Q: What is the target, and where does the binder sit?

A: The target is a putative bacterial nucleic acid-binding protein containing a PIN domain. The binder, a nanobody, covers a mostly helical site with both hydrophobic and charged residues. The structures are modeled, so every effect on binding is a prediction rather than a measurement.

Q: Here are the sequences.

Target: MNLPERLVIDASVAAKWFLRDAIESDVDLASDILLASLADEVELHAPQILPYEVCGLLARACGQVKGNLPRLDKIRAIEFARAFFQIPIQISTAVEDECIAAVGMAVDYAKGSYDMTYIRLAETLNCQWCTADEQAIRVVPSGFPLHRVLLLSTLR

Starting nanobody: DVQLVESGGGLVHPGGSLRLSCAASGRASSSLATGWFRQAPGKDREFVAAIIRKVGLTYYADSVQGRFTISRDNDKNSVYLQMNSLKPEDTAVYYCAALFRPGKIDEPESYDYWGRGTQVTVSS

Structure prediction before any mutation:
């Protein structure tokens, strides 16, 4: 796999490092990114919200959904949370100008401000935001910066 | 330069347990991941489990999920495979392997170095 030197990653990619049951797709591609990071072949970046998003998804996987068997138990969820903090991801703290820009983009494109935070970071670092969430770009308005988005599934 | 030594294999009845060990020395202690594979007579090696050494993140083949547990002991440069609820289908030679470059964690071709193997036989 050829990866760029730098990527912004999000919780949809990180989830595939931990949740590897049959309903998760492209887990092999997410693992390749993780291994490349540990080999210093790609720099991983994320906004400061990412750790909280990851912890949230691990907690939800423990069977908070009515009628479904849990995907994960509490002991494993805690182990995965510890593992997440061992991954060399460069976390960017909130910066006023970038948060304001993210608000503006969220309004202009009718998108969530947290998603625009990922694109703003990719813009600042002159790289792409790698995401597994195909819905994030399925229907986008004119002028949306598609060149800043890299779908995980396209790395095959 | 890279040395991997498996131990802990043997004969066990169905439903029994075994614990395999993989002791790493030389450059093997600096690998990205350690994997366990197995090979039954006349078949290709198949993925069993892997652990990413620096972060402790674990991966399992569907056929062993919930029955096998991979773990590490950083102080002893060792990786373990706890095998519970063993079935006759688990009979194979088990190999540990070290991955040094990014690659597919569940593909044998991605692993650079291999141990000699240890026999596990599950028989009534």
């Amino acid at each position: 796999m050829n990866l760029p030197e730098r990527l912004v990653i999000d919780a949809s990619v990180a989830a595939k490092w931990f949740l590897r049951d049959a309903i998760e797709s492209d887990v092999d591609l997410a693992s390749d990114i993780l291994l490349a990071s540990l080999a210093d072949e790609v720099e991983l970046h994320a906004p400061q919200i990412l750790p909280y998003e990851v912890c949230g998804l691990l907690a939800r996987a423990c069977g908070q959904v009515k009628g479904n068997l849990p995907r994960l138990d509490k002991i494993r969820a805690i182990e995965f949370a510890r593992a997440f903090f061992q991954i060399p991801i460069q976390i960017s703290t909130a910066v006023e100008d970038e948060c304001i820009a993210a608000v503006g983009m969220a309004v202009d494109y009718a998108k969530g401000s947290y998603d625009m935070t990922y694109i703003r970071l990719a813009e600042t670092l002159n790289c792409q935001w790698c995401t597994a969430d195909e819905q994030a770009i399925r229907v986008v308005p004119s002028g949306f910066p598609l060149h800043r988005v890299l779908l995980l599934s396209t790395l095959r | 330069d890279v040395q991997l030594v498996e131990s802990g294999g043997g004969l066990v009845h169905p439903g029994g347990s075994l614990r395999l060990s993989c002791a790493a020395s030389g450059r093997a202690s600096s690998s990205l991941a350690t994997g366990w594979f197995r090979q039954a007579p006349g078949k290709d090696r198949e993925f069993v489990a892997a652990i990413i050494r620096k972060v402790g993140l674990t991966y399992y083949a569907d056929s062993v999920q919930g029955r096998f547990t991979i773990s590490r002991d950083n102080d002893k440069n060792s990786v373990y495979l706890q095998m519970n609820s063993l079935k006759p289908e688990d009979t194979a030679v088990y190999y540990c392997a070290a991955l040094f470059r990014p690659g597919k964690i569940d593909e044998p071709e991605s692993y650079d170095y291999w141990g000699r193997g240890t026999q596990v036989t599950v028989s009534s």

What touches what, numbering each chain sequentially rather than by an antibody scheme?

A: In CDR2, I52, V55 and L57 cover a hydrophobic patch that includes target F18, L34, F80 and I87, while Y59 meets target R20. CDR1's L32 rests on target L38 and A39. In CDR3, P102 lies against target L35 and its neighbors, and K104 forms salt bridges with target D28 and D32.

Q: Each step is compared with the parent, the best design so far. What does S29V in CDR1 do?

A: The calculation is indifferent, and the parent stays. Neither serine nor valine makes steady contact with the target.

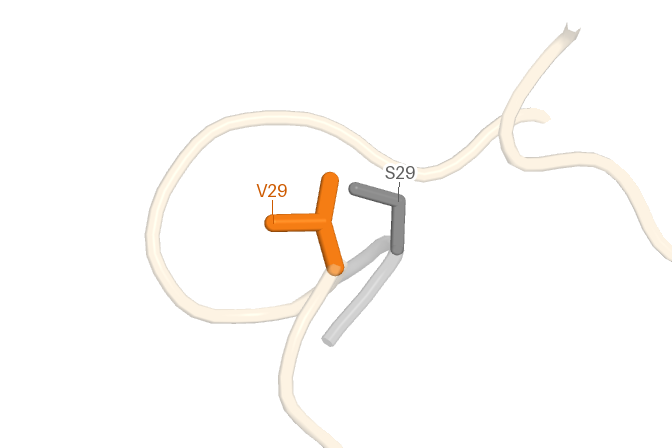
S29V has no target residue near enough to draw; close-ups show old side chains in gray, new ones in orange and target residues in blue. Dashes in these pictures mark polar contacts in a single prediction; the discussion ignores those that don't recur across predictions.

Q: And V55I in CDR2?

A: It is favored by the calculation and joins the parent. Valine touches target Q86 and I87; isoleucine, one carbon larger, also reaches L34 and L38, probably filling the hydrophobic patch better. Binder T58 and Y60 gain contacts with target R76, although I52 loses target L34 and P102 loses target A39 and E41.

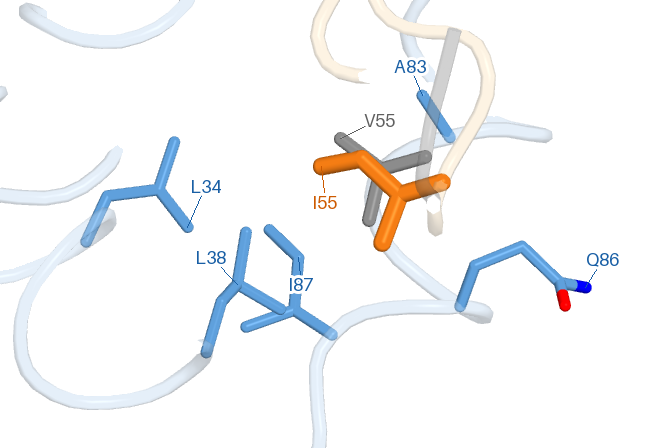
V55I with target L34, L38, Q86 and I87.

Q: What about A28T in CDR1?

A: It makes no appreciable difference and is not kept. As at position 29, neither side chain engages the target.

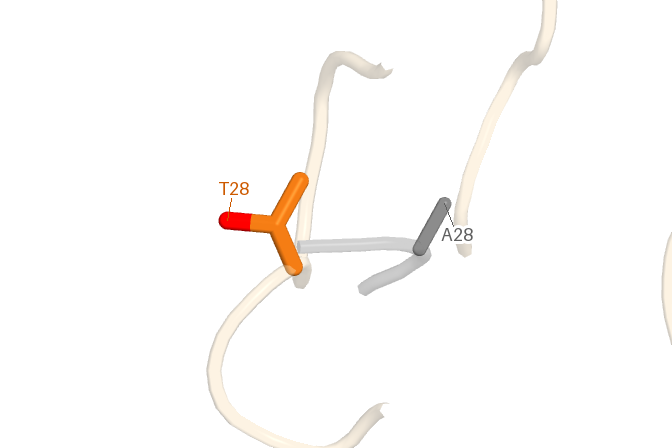
A28T, with no target residue close enough to show.

Q: How does I55F fare?

A: The calculation strongly disfavors it. Isoleucine fits among target L34, L38, Q86 and I87, whereas the variant cannot be placed reliably. The rigid ring may be too bulky for that space.

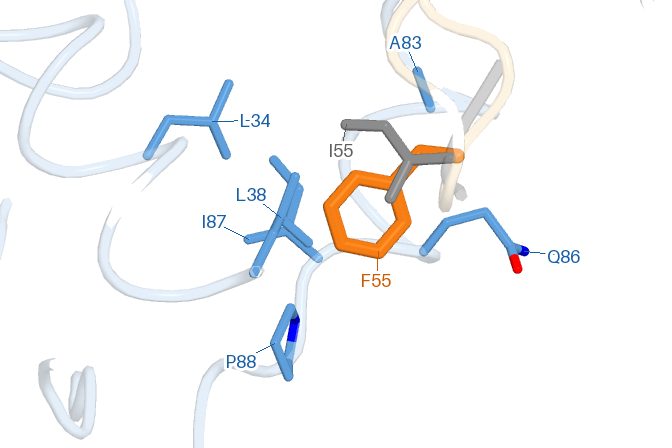
I55F overlaid on the parent's pose, near target L34, L38, Q86 and I87.

Q: And I55Q?

A: This is also strongly disfavored. No dependable pose emerges, but a polar amide plausibly suits isoleucine's hydrophobic neighbors poorly. I55 stays.

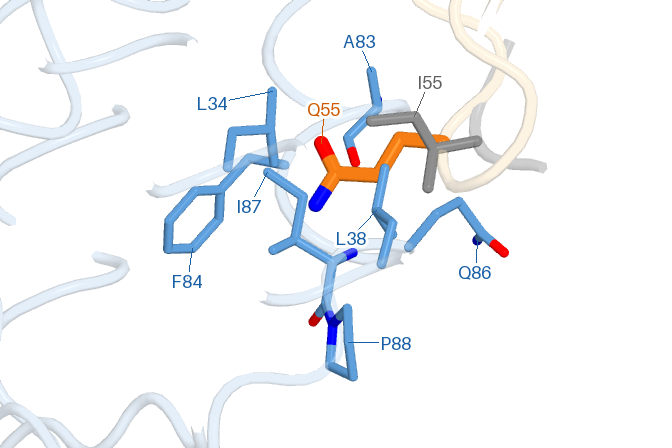
I55Q overlaid on the parent's pose, near target L34, L38, Q86 and I87.

Q: What happens with K104P in CDR3?

A: It comes out about level, so the parent keeps lysine. Proline gives up the salt bridge to target D28 and only grazes D28 and D32, suggesting that this charge pair adds little.

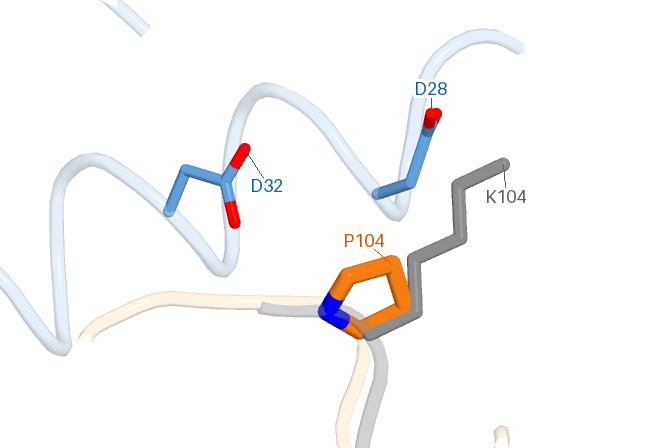
K104P with target D28 and D32.

Q: What about L99G, in the same loop?

A: The calculation favors it, and it is carried forward. Leucine only brushes target L35, and glycine has no steady contact. Elsewhere, binder K54 gains a hydrogen bond to the backbone of target L38, and binder R101 settles against target L35 and A36. Removing the side chain may let the loops seat differently.

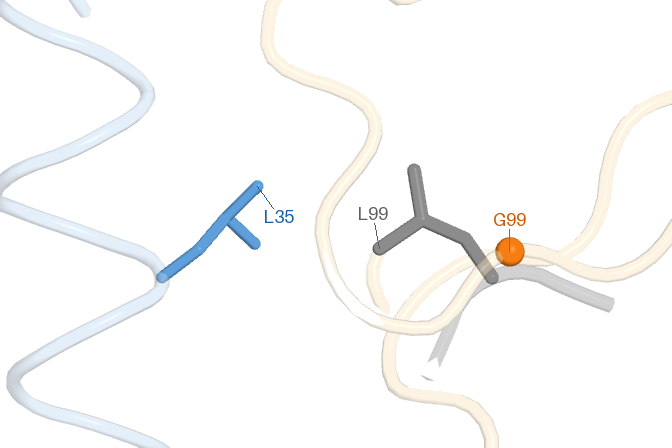
L99G with target L35.

Q: How do T58L and Y59I do together in CDR2?

A: The pair is heavily disfavored. In the parent, T58 hydrogen-bonds to target R76 through backbone and side chain, while Y59 bonds to the backbone of target W17 and leans on R20. The variant has no reliable pose. Losing both hydroxyls may matter, but neither substitution can be blamed alone.

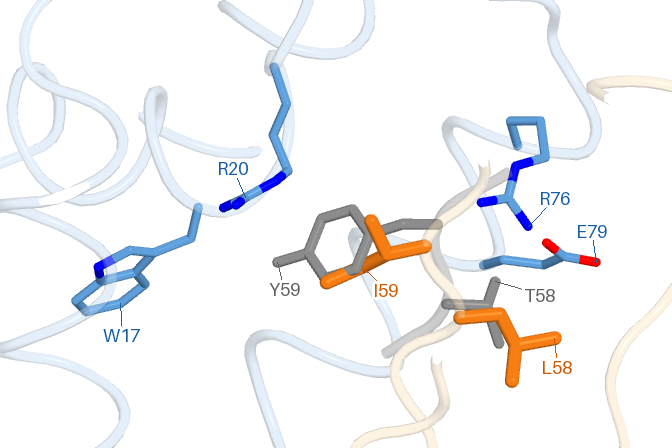
T58L and Y59I with target W17, R20, R76 and E79.

Q: And their neighbor, L57E?

A: It is disfavored by a wide margin. Leucine nestles against target F18, F80 and A83; with glutamate, the binder's placement is uncertain. Burying a charge among those nonpolar groups is probably costly.

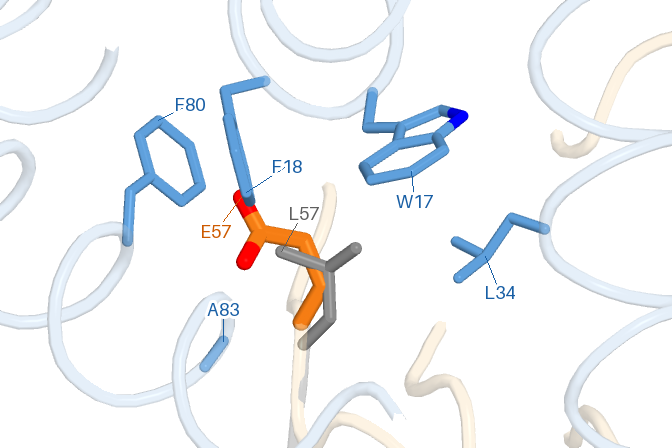
L57E overlaid on the parent's pose, near target F18, F80 and A83.

Q: What about K54I in CDR2 with R101N in CDR3?

A: The calculation strongly disfavors this step, and no trustworthy pose results. Isoleucine cannot reproduce lysine's hydrogen bond to the target L38 backbone, nor asparagine the arginine's salt bridge to target E41. Either loss, or both, could be responsible.

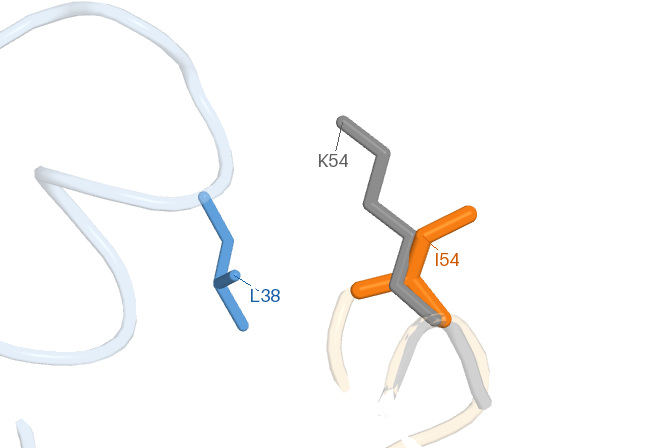
K54I overlaid on the parent's pose, beside target L38.

Q: And R101E with G103K, both in CDR3?

A: They are disfavored. E101 still touches target L35, but puts a negative charge near target E41 where arginine forms a salt bridge. K103, like glycine, only skims the target. Repulsion is a reasonable explanation, though the step does not isolate it.

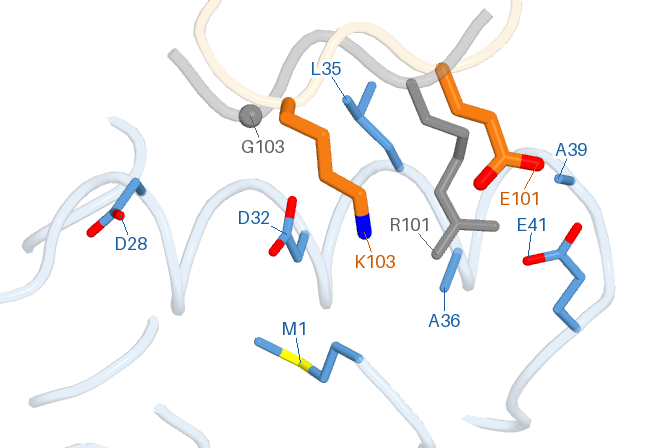
R101E and G103K with target D28, D32, L35 and E41.

Q: What does K54R do?

A: The calculation has no real preference, and K54 remains. Arginine also hydrogen-bonds to the backbone of target L38, so either long, basic donor seems to serve.

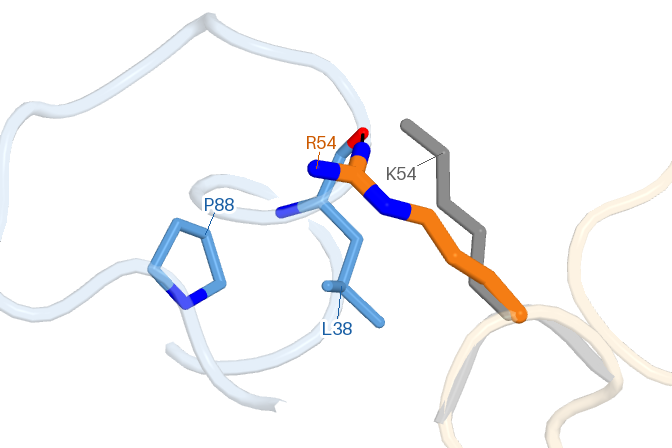
K54R with target L38 and P88.

Q: How about L57I?

A: It is strongly disfavored. Isoleucine keeps target F18 and A83 but loses F80, and binder K54's hydrogen bond disappears too. Branching closer to the backbone may fit this pocket less well, despite the identical mass.

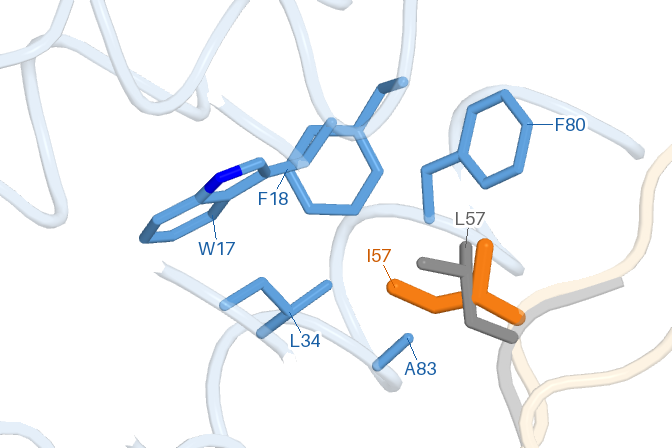
L57I with target F18, F80 and A83.

Q: What comes of P102N with I105F in CDR3?

A: The calculation favors the pair, and both enter the parent. I105 scarcely reaches target R20, whereas F105 lies against R20, S31 and L35. Position 102 makes only glancing contact before and after. Binder G103 gains a backbone hydrogen bond to target D32, while I52 loses target L35 and R101 loses target L35 and A36. The ring's broader surface may help, but the two substitutions cannot be credited separately.

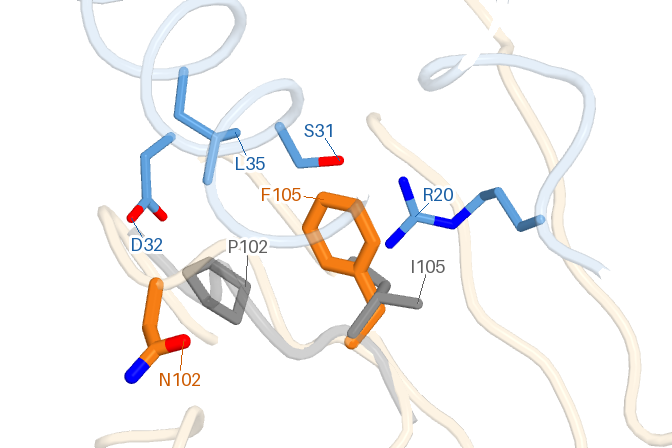
P102N and I105F with target R20, S31, D32 and L35.

Q: And L32R in CDR1 with R101T?

A: That combination is sharply disfavored. Binder L32 rests on target L35 and L38; arginine instead hydrogen-bonds to the L35 backbone and touches A39. T101 loses the salt bridge to target E41, and binder K54 loses its hydrogen bond. Any of these changes could contribute.

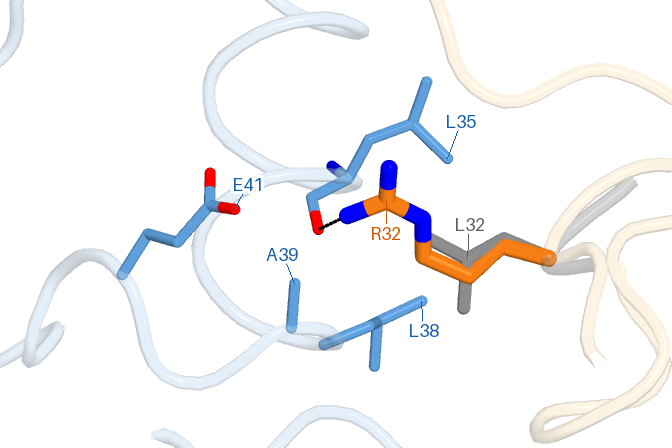
L32R with target L35, L38, A39 and E41.

Q: What does L57I do in the current parent?

A: It is again disfavored by the calculation, though less severely. This time both side chains touch target F18, F80 and A83, so the contacts do not explain the difference.

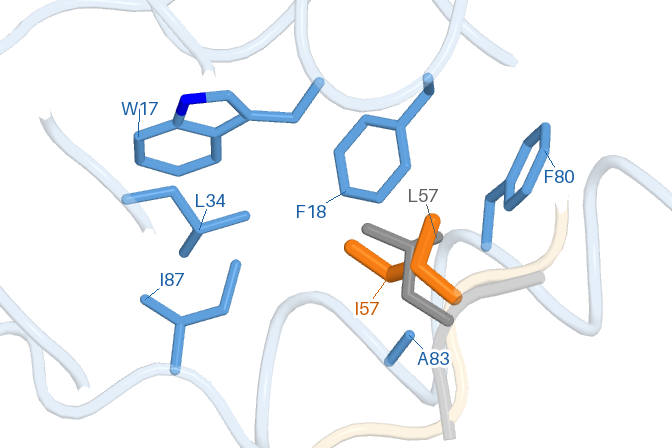
L57I with target W17, F18, F80, A83 and I87.

Q: Which design is best overall?

A: The one carrying V55I, L99G, P102N and I105F, which is strongly favored over the start and has a confidently predicted interface.

Its sequence is: DVQLVESGGGLVHPGGSLRLSCAASGRASSSLATGWFRQAPGKDREFVAAIIRKIGLTYYADSVQGRFTISRDNDKNSVYLQMNSLKPEDTAVYYCAAGFRNGKFDEPESYDYWGRGTQVTVSS

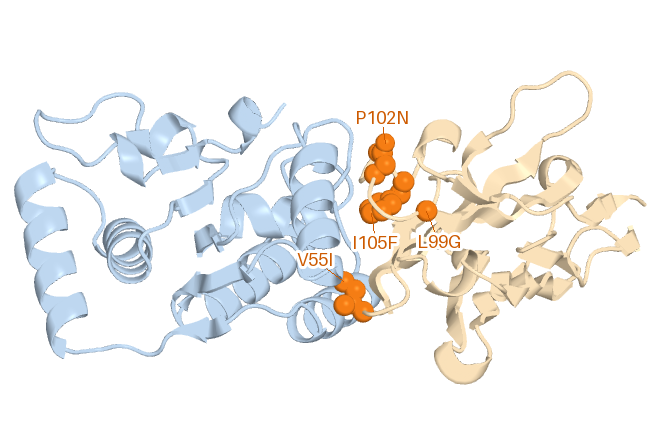
The final complex, with the target pale blue, the binder pale orange and the side chains that differ from the start as orange spheres.

Q: So what does this target want from a binder?

A: The predictions favor closely fitted aliphatic side chains in CDR2: isoleucine at 55 against target L34, L38 and I87, and leucine at 57 against target F18, F80 and A83. In CDR3, they favor glycine at 99 and, together with N102, phenylalanine at 105.

Around that core, on evidence mostly from paired substitutions, they favor keeping hydrophobic L32, a basic hydrogen-bond donor at 54, the hydroxyl-bearing T58 and Y59, and R101 opposite target E41. Binder positions 28, 29 and 104 tolerate the substitutions tried. The predictions argue against a bulky ring or polar amide at 55, a negative charge or beta branching at 57, and probably an acidic side chain at 101.